# Side-chain changes in an antibody Fv against a carboxypeptidase regulatory-like domain protein

The target was a carboxypeptidase regulatory-like domain-containing protein from Armatimonadota, possibly represented here by a single domain.

Target sequence: MKYVTVRVIDSNGRPQSDVRVSLLVYQTLASGMKTPQYTSSNGEANFDLDIDQFAEISVYVKGEERISRGSVKAEYRIIV

The binder was an antibody Fv, with heavy (HC) and light (LC) chains each numbered sequentially.

Starting design: VH: QVQLLESGAELARPGASVKLSCKASGYTFTKSKIQWVRQRPGQGLEWIGAIDPKNGNTRYSQKFKGKATLTADTSSSTASMQLSSLASEDSAVYYCAREVDGNFYWGQGTSVTVSS VL: DIQMTQSPSSLSASLGGKVTITCKANQDIHKVVAWYQHKPGKGPRLLIYYASSLHSGISSRFSGSGSGRDYSFSISNLEPEDAATYYCLQNFSEPVTFGGGTKLEIK

The site comprised strands bearing Asp18, Arg20, Leu24, Tyr38 and Tyr60, a loop from Ser31 to Pro36, and another containing Gly63. All structures and outcomes were computed predictions, untested by experiment. Each variant was built on and compared with the best design so far, called the reference.

## 1. HC R59F

HC Arg59, in CDR-H2, formed a salt bridge with target Asp18 and lay against Tyr38. The predicted effect of R59F was to lower affinity. No reliable pose emerged, perhaps because phenylalanine cannot pair with an acid.

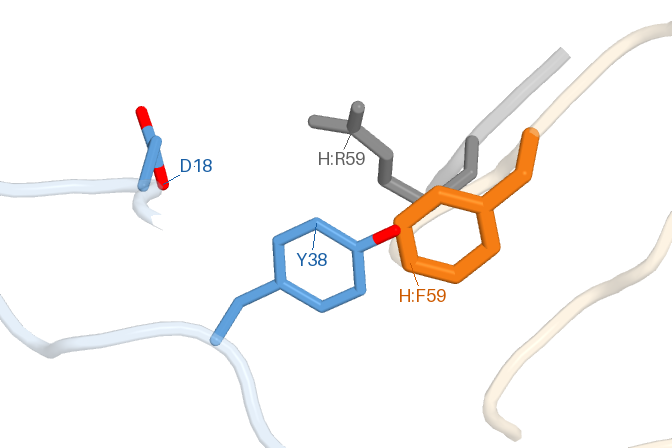
HC R59F near target Asp18 and Tyr38, with the old side chain gray, the new one orange and target residues blue. Only one of the repeated predictions is pictured each time, with dashes for its possible hydrogen bonds; the discussion ignores those that don't recur across predictions.

## 2. HC V100L + LC S93M

HC Val100 (CDR-H3) grazed target Thr35, and LC Ser93 (CDR-L3) grazed Arg20. The model marked this variant as probably a better binder, and it became the reference. Leu100 remained peripheral, while Met93 reached target Gly63. That nonpolar contact may have helped, although neither change was tested alone.

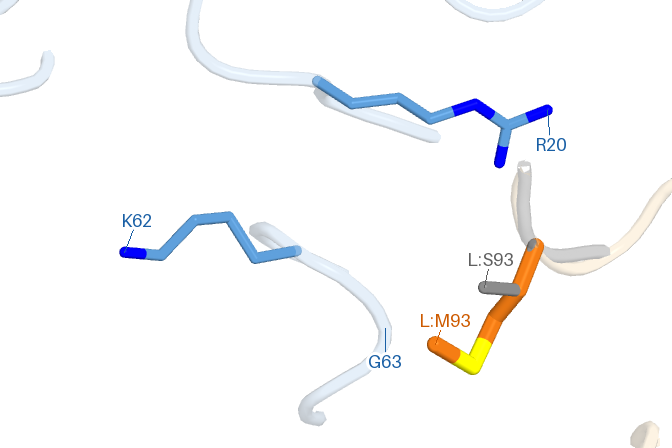
LC S93M near target Arg20, Lys62 and Gly63.

## 3. LC Y50F

LC Tyr50, in CDR-L2, rested on target Ser31 and Gly32. Introduced into the reference, Y50F produced a loss in predicted binding. The pose was uncertain. The missing hydroxyl apparently mattered, although no hydrogen bond had been assigned to it.

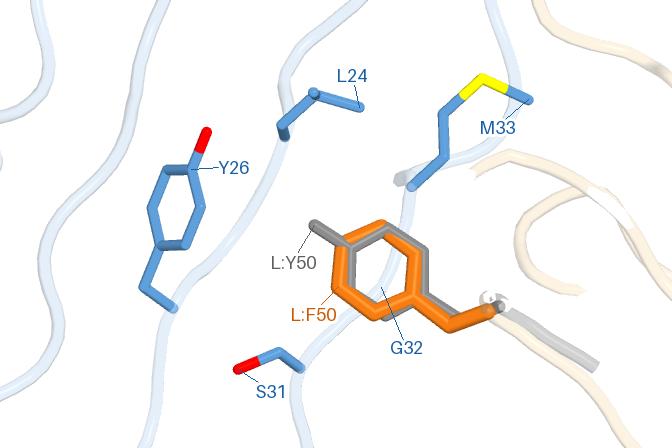
LC Y50F near target Ser31 and Gly32.

## 4. LC V32I

LC Val32, in CDR-L1, sat against target Met33. V32I lowered the computed affinity. The complex could not be modelled dependably, and the extra carbon may have crowded a close fit.

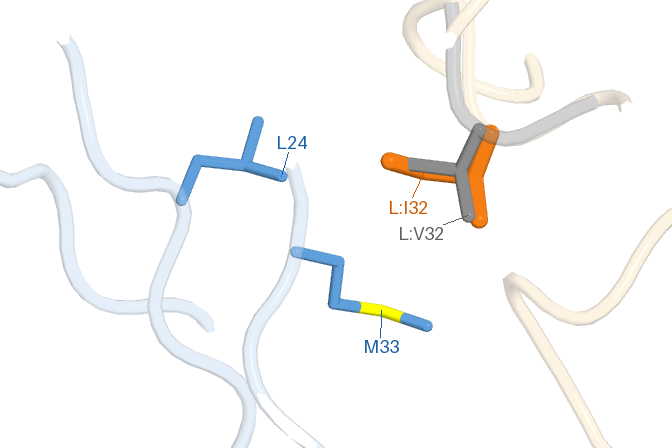
LC V32I near target Leu24 and Met33.

## 5. LC H30W

LC His30, in CDR-L1, lay against target Tyr60 and hydrogen-bonded to it. H30W was predicted to be a far worse binder. No convincing pose was found; the larger indole plausibly could not reproduce that bonding geometry.

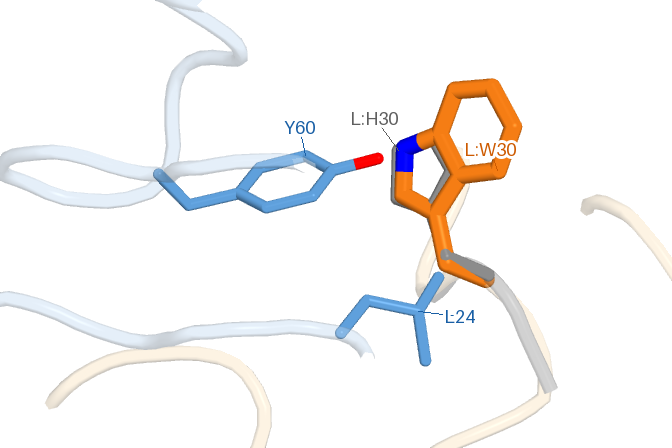
LC H30W near target Leu24 and Tyr60.

## 6. HC E99D

HC Glu99, in CDR-H3, only brushed target Thr35 and Pro36. In the reference, E99D produced a large loss in modelled binding. Placement was unreliable. Such slight contacts did not explain the loss, though a shorter side chain might have disturbed CDR-H3.

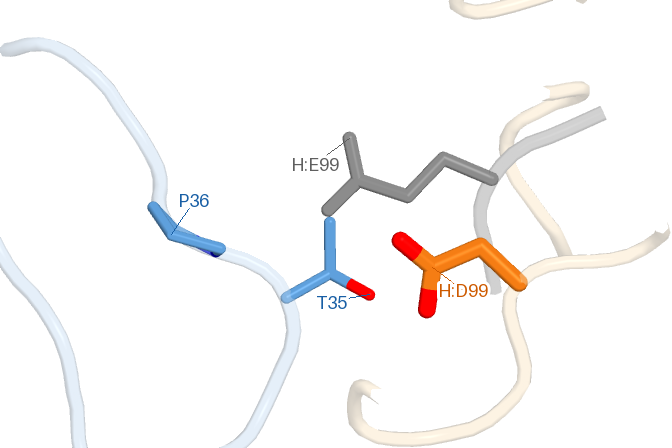
HC E99D near target Thr35 and Pro36.

## 7. HC K33R + LC Y50W

HC Lys33, in CDR-H1, touched target Thr35 and hydrogen-bonded to the Pro36 backbone, while LC Tyr50 covered Ser31 and Gly32. Together the changes raised predicted affinity, and both were carried forward.

Arg33 kept the hydrogen bond and met target Tyr38 instead of Thr35; Trp50 preserved the loop contacts. HC Glu99 settled against Thr35, and HC Asp101 lost its packing with Lys34. Arginine's broad, flat end may have suited the neighbouring ring, but this variant could not apportion credit.

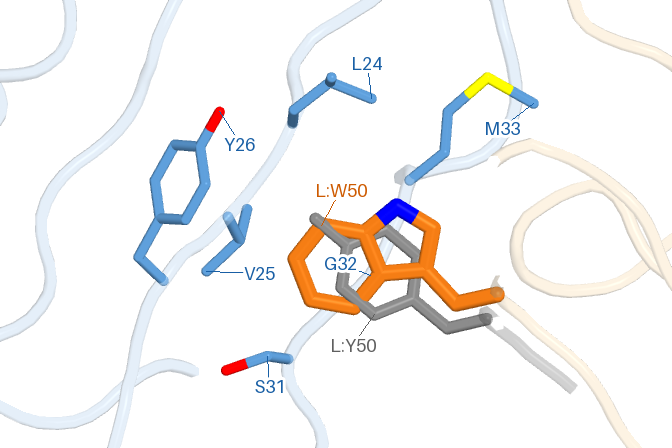
LC Y50W near target Leu24, Ser31 and Gly32.

## 8. LC W50E

LC Trp50 now lay over target Ser31 and Gly32. The prediction for W50E was a much poorer binder. It yielded no trustworthy pose, suggesting that a flexible acid could not replace a ring on this loop.

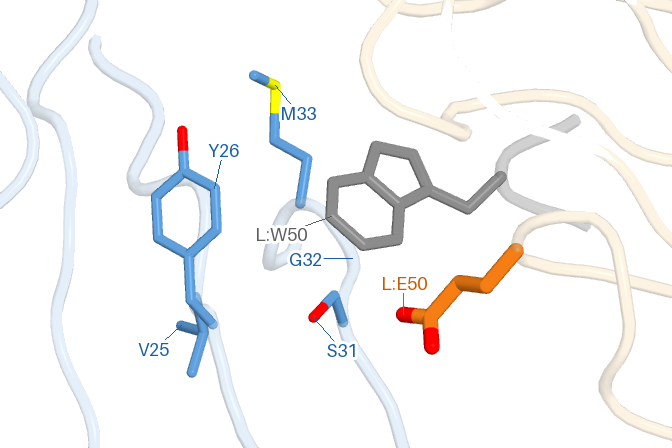
LC W50E near target Ser31 and Gly32.

## 9. HC D101E + LC F92W

HC Asp101, in CDR-H3, formed a salt bridge with target Lys34 and a backbone hydrogen bond to Thr35. LC Phe92, in CDR-L3, contacted Tyr60 and Gly63, its backbone bonding to Arg20. The pair produced essentially no net change in predicted binding and was not retained.

Both replacements kept those interactions. Trp92 also reached target Leu24 and Met33, but LC Met93 lost Gly63, so gains and losses may have cancelled.

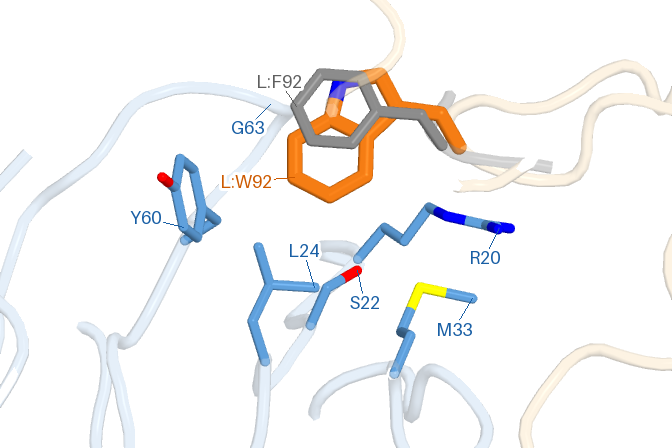
LC F92W near target Leu24, Met33, Tyr60 and Gly63.

## 10. HC L100V + LC N91D

HC Leu100 skimmed target Thr35, and LC Asn91, in CDR-L3, hydrogen-bonded to Arg20 through backbone and side chain. These changes increased the computed affinity, giving a new reference.

Asp91 kept the backbone bond, formed a salt bridge with Arg20 and contacted Met33. The restored Val100 stayed peripheral, while HC Asp101 regained packing with target Lys34 and a bond to the Thr35 backbone. Charge pairing was a likely contributor, though it was not isolated.

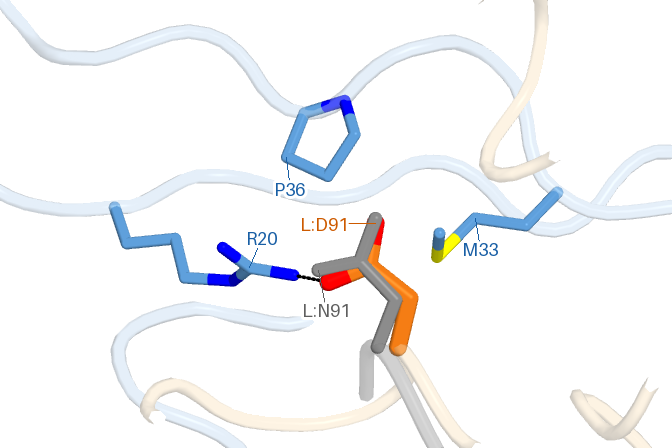
LC N91D near target Arg20, Met33 and Pro36.

## 11. HC R59K + HC E99Q

HC Arg59 paired with target Asp18 and both touched and hydrogen-bonded to Tyr38; HC Glu99 had only marginal contact with Thr35 and Pro36. The variant was modelled as a far weaker binder.

Lys59 kept the salt bridge and packing but lost the hydrogen bond. Gln99 leaned on Thr35, and LC Glu94 on Arg20. Either the missing bond or the neutralised Glu99 could have been responsible.

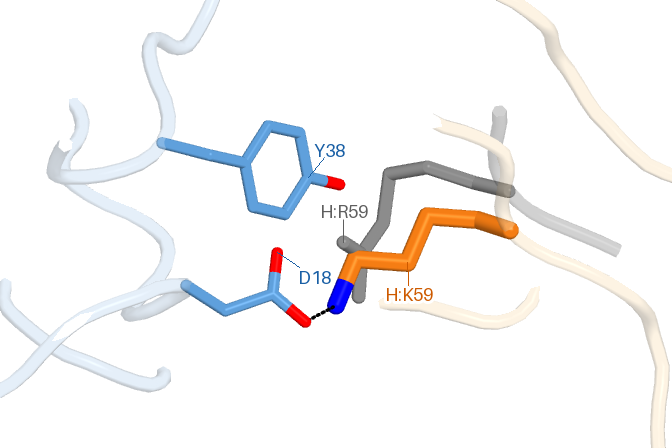
HC R59K near target Asp18 and Tyr38.

## 12. HC E99T + HC D101T

HC Glu99 bordered target Thr35 and Pro36, while HC Asp101 held Lys34 by packing and charge and Thr35 by hydrogen bonds. Placed in the reference, the threonines caused a steep fall in predicted binding. No firm pose resulted. Losing both acids, including the partner of Lys34, was a plausible cause.

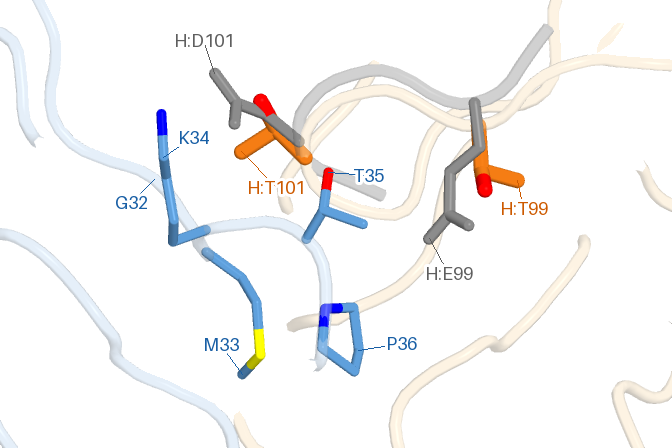
HC E99T + HC D101T near target Lys34, Thr35 and Pro36.

## 13. HC D101Y + LC E94Y

HC Asp101 engaged target Lys34 and Thr35, and LC Glu94, in CDR-L3, hydrogen-bonded to Tyr38. The tyrosines sharply lowered predicted affinity. The binding mode was unresolved; either bulky, neutral ring might have disrupted the polar contacts.

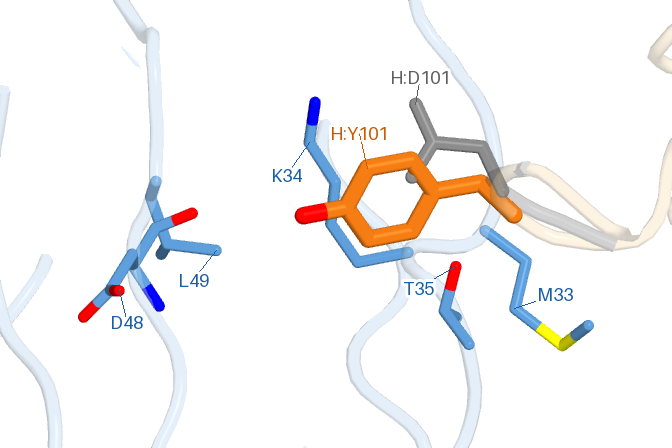
HC D101Y, laid onto the reference pose, near target Met33, Lys34 and Thr35.

## 14. LC W50H

In this reference, LC Trp50 contacted target Leu24 as well as Ser31 and Gly32. W50H was expected to be a much worse binder. The model could not place it securely, and imidazole was perhaps too small to cover the loop.

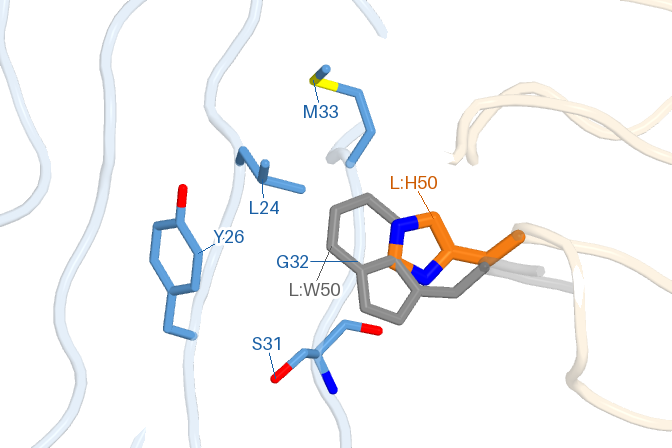
LC W50H near target Leu24, Ser31 and Gly32.

## 15. HC V100F + LC F92I

HC Val100 lightly touched target Thr35, and LC Phe92 rested against Tyr60 and Gly63. Introduced together, the changes produced a loss in computed binding.

Phe100 remained marginal, and Ile92 kept only Tyr60. LC Met93 also lost Gly63. HC Gly102 gained a backbone bond to Thr35, but HC Asp101 lost its Lys34 packing and its bond to the Thr35 backbone. Reduced coverage of Gly63 or a shifted CDR-H3 could explain the decline.

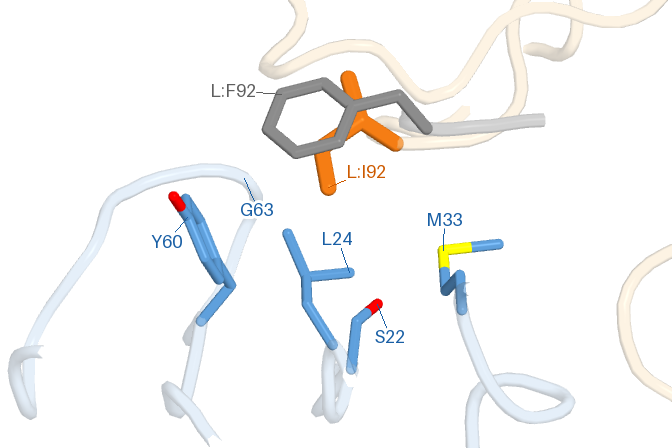
LC F92I near target Tyr60 and Gly63.

## 16. LC W50Q

LC Trp50 spanned target Leu24, Ser31 and Gly32. The predicted effect of W50Q was a large drop in affinity. The pose was again indeterminate. Since neutral glutamine fared poorly, like glutamate, loss of the ring seemed more important than charge.

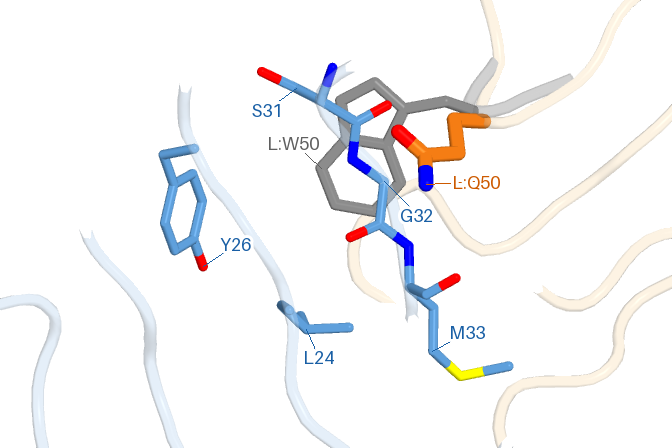
LC W50Q, laid onto the reference pose, near target Leu24, Ser31 and Gly32.

## 17. LC W50Y

The reference still had LC Trp50 against target Leu24, Ser31 and Gly32. W50Y was predicted to be a better binder and was adopted.

Tyr50 touched Ser31 and Gly32 but not Leu24, so the contacts did not explain the gain. The series suggested a preference for a large ring bearing a polar group. This reversion also implied that HC K33R had driven the gain in variant 7, although the background had since changed.

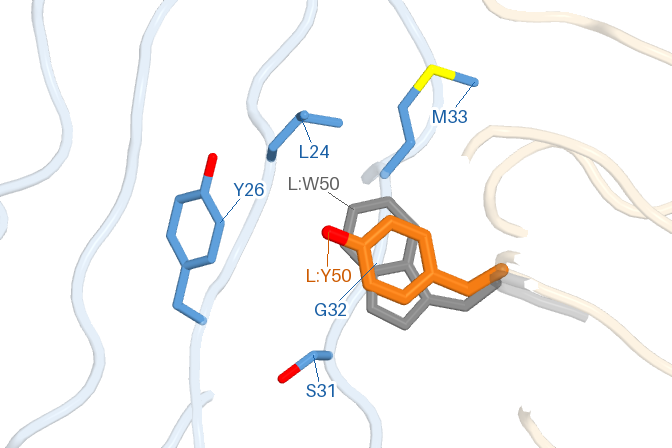
LC W50Y near target Leu24, Ser31 and Gly32.

## 18. HC D101G + LC Y49H

HC Asp101 had a salt bridge and packing with target Lys34 and hydrogen bonds to Thr35; framework residue LC Tyr49 just reached Ser31. In the reference, these changes produced a large loss in predicted binding.

Gly101 retained only its backbone bond to Thr35, and His49 made no stable target contact. Removal of the carboxylate was the likelier cause, though not separately tested.

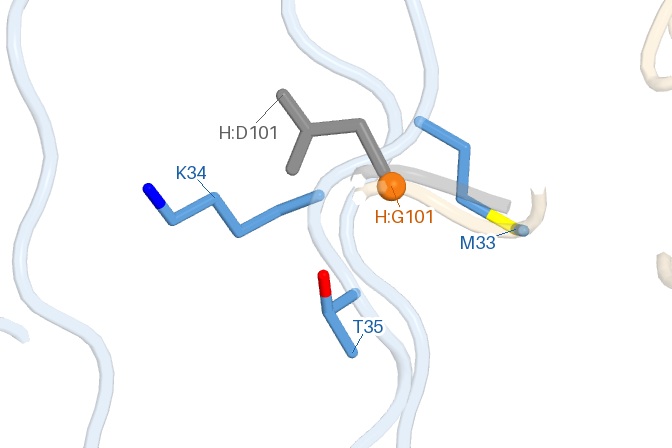
HC D101G near target Met33, Lys34 and Thr35.

## The preferred design and the target's requirements

Variant 17 was the best overall, differing from the start by HC K33R + LC N91D + LC S93M. It was predicted to bind far better, with a confidently modelled interface.

Final design: VH: QVQLLESGAELARPGASVKLSCKASGYTFTKSRIQWVRQRPGQGLEWIGAIDPKNGNTRYSQKFKGKATLTADTSSSTASMQLSSLASEDSAVYYCAREVDGNFYWGQGTSVTVSS VL: DIQMTQSPSSLSASLGGKVTITCKANQDIHKVVAWYQHKPGKGPRLLIYYASSLHSGISSRFSGSGSGRDYSFSISNLEPEDAATYYCLQDFMEPVTFGGGTKLEIK

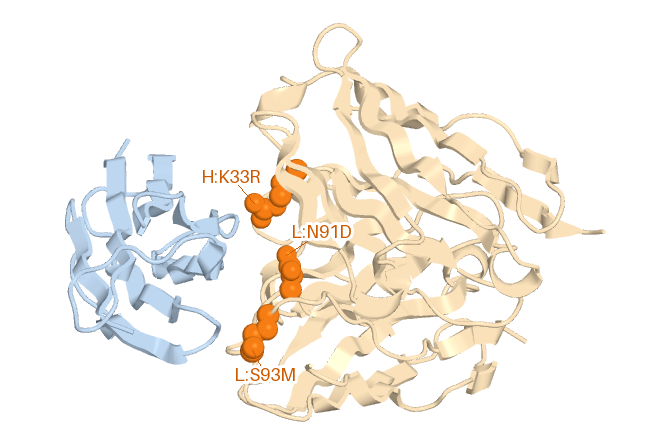
The final complex, with the target pale blue, the binder pale orange and side chains differing from the start as orange spheres.

The predictions favored complementary charges: HC Arg59 opposite target Asp18, LC Asp91 opposite Arg20, and an acid at HC 101 opposite Lys34. Hydrogen bonds ran from HC Arg33 to the Pro36 backbone, LC His30 to Tyr60 and LC Glu94 to Tyr38. Close packing favored tyrosine at LC 50 over target Ser31 and Gly32, valine at LC 32 against Met33, and an aromatic at LC 92 against Tyr60 and Gly63, with LC Met93 alongside. Support for several of these choices came only from paired changes.

The predictions argued against removing those charges, enlarging LC His30 or Val32, or placing a small, non-aromatic or purely hydrophobic side chain at LC 50. They also favored leaving HC Glu99 intact, since every variant that changed it fared far worse despite its slight contact with the target.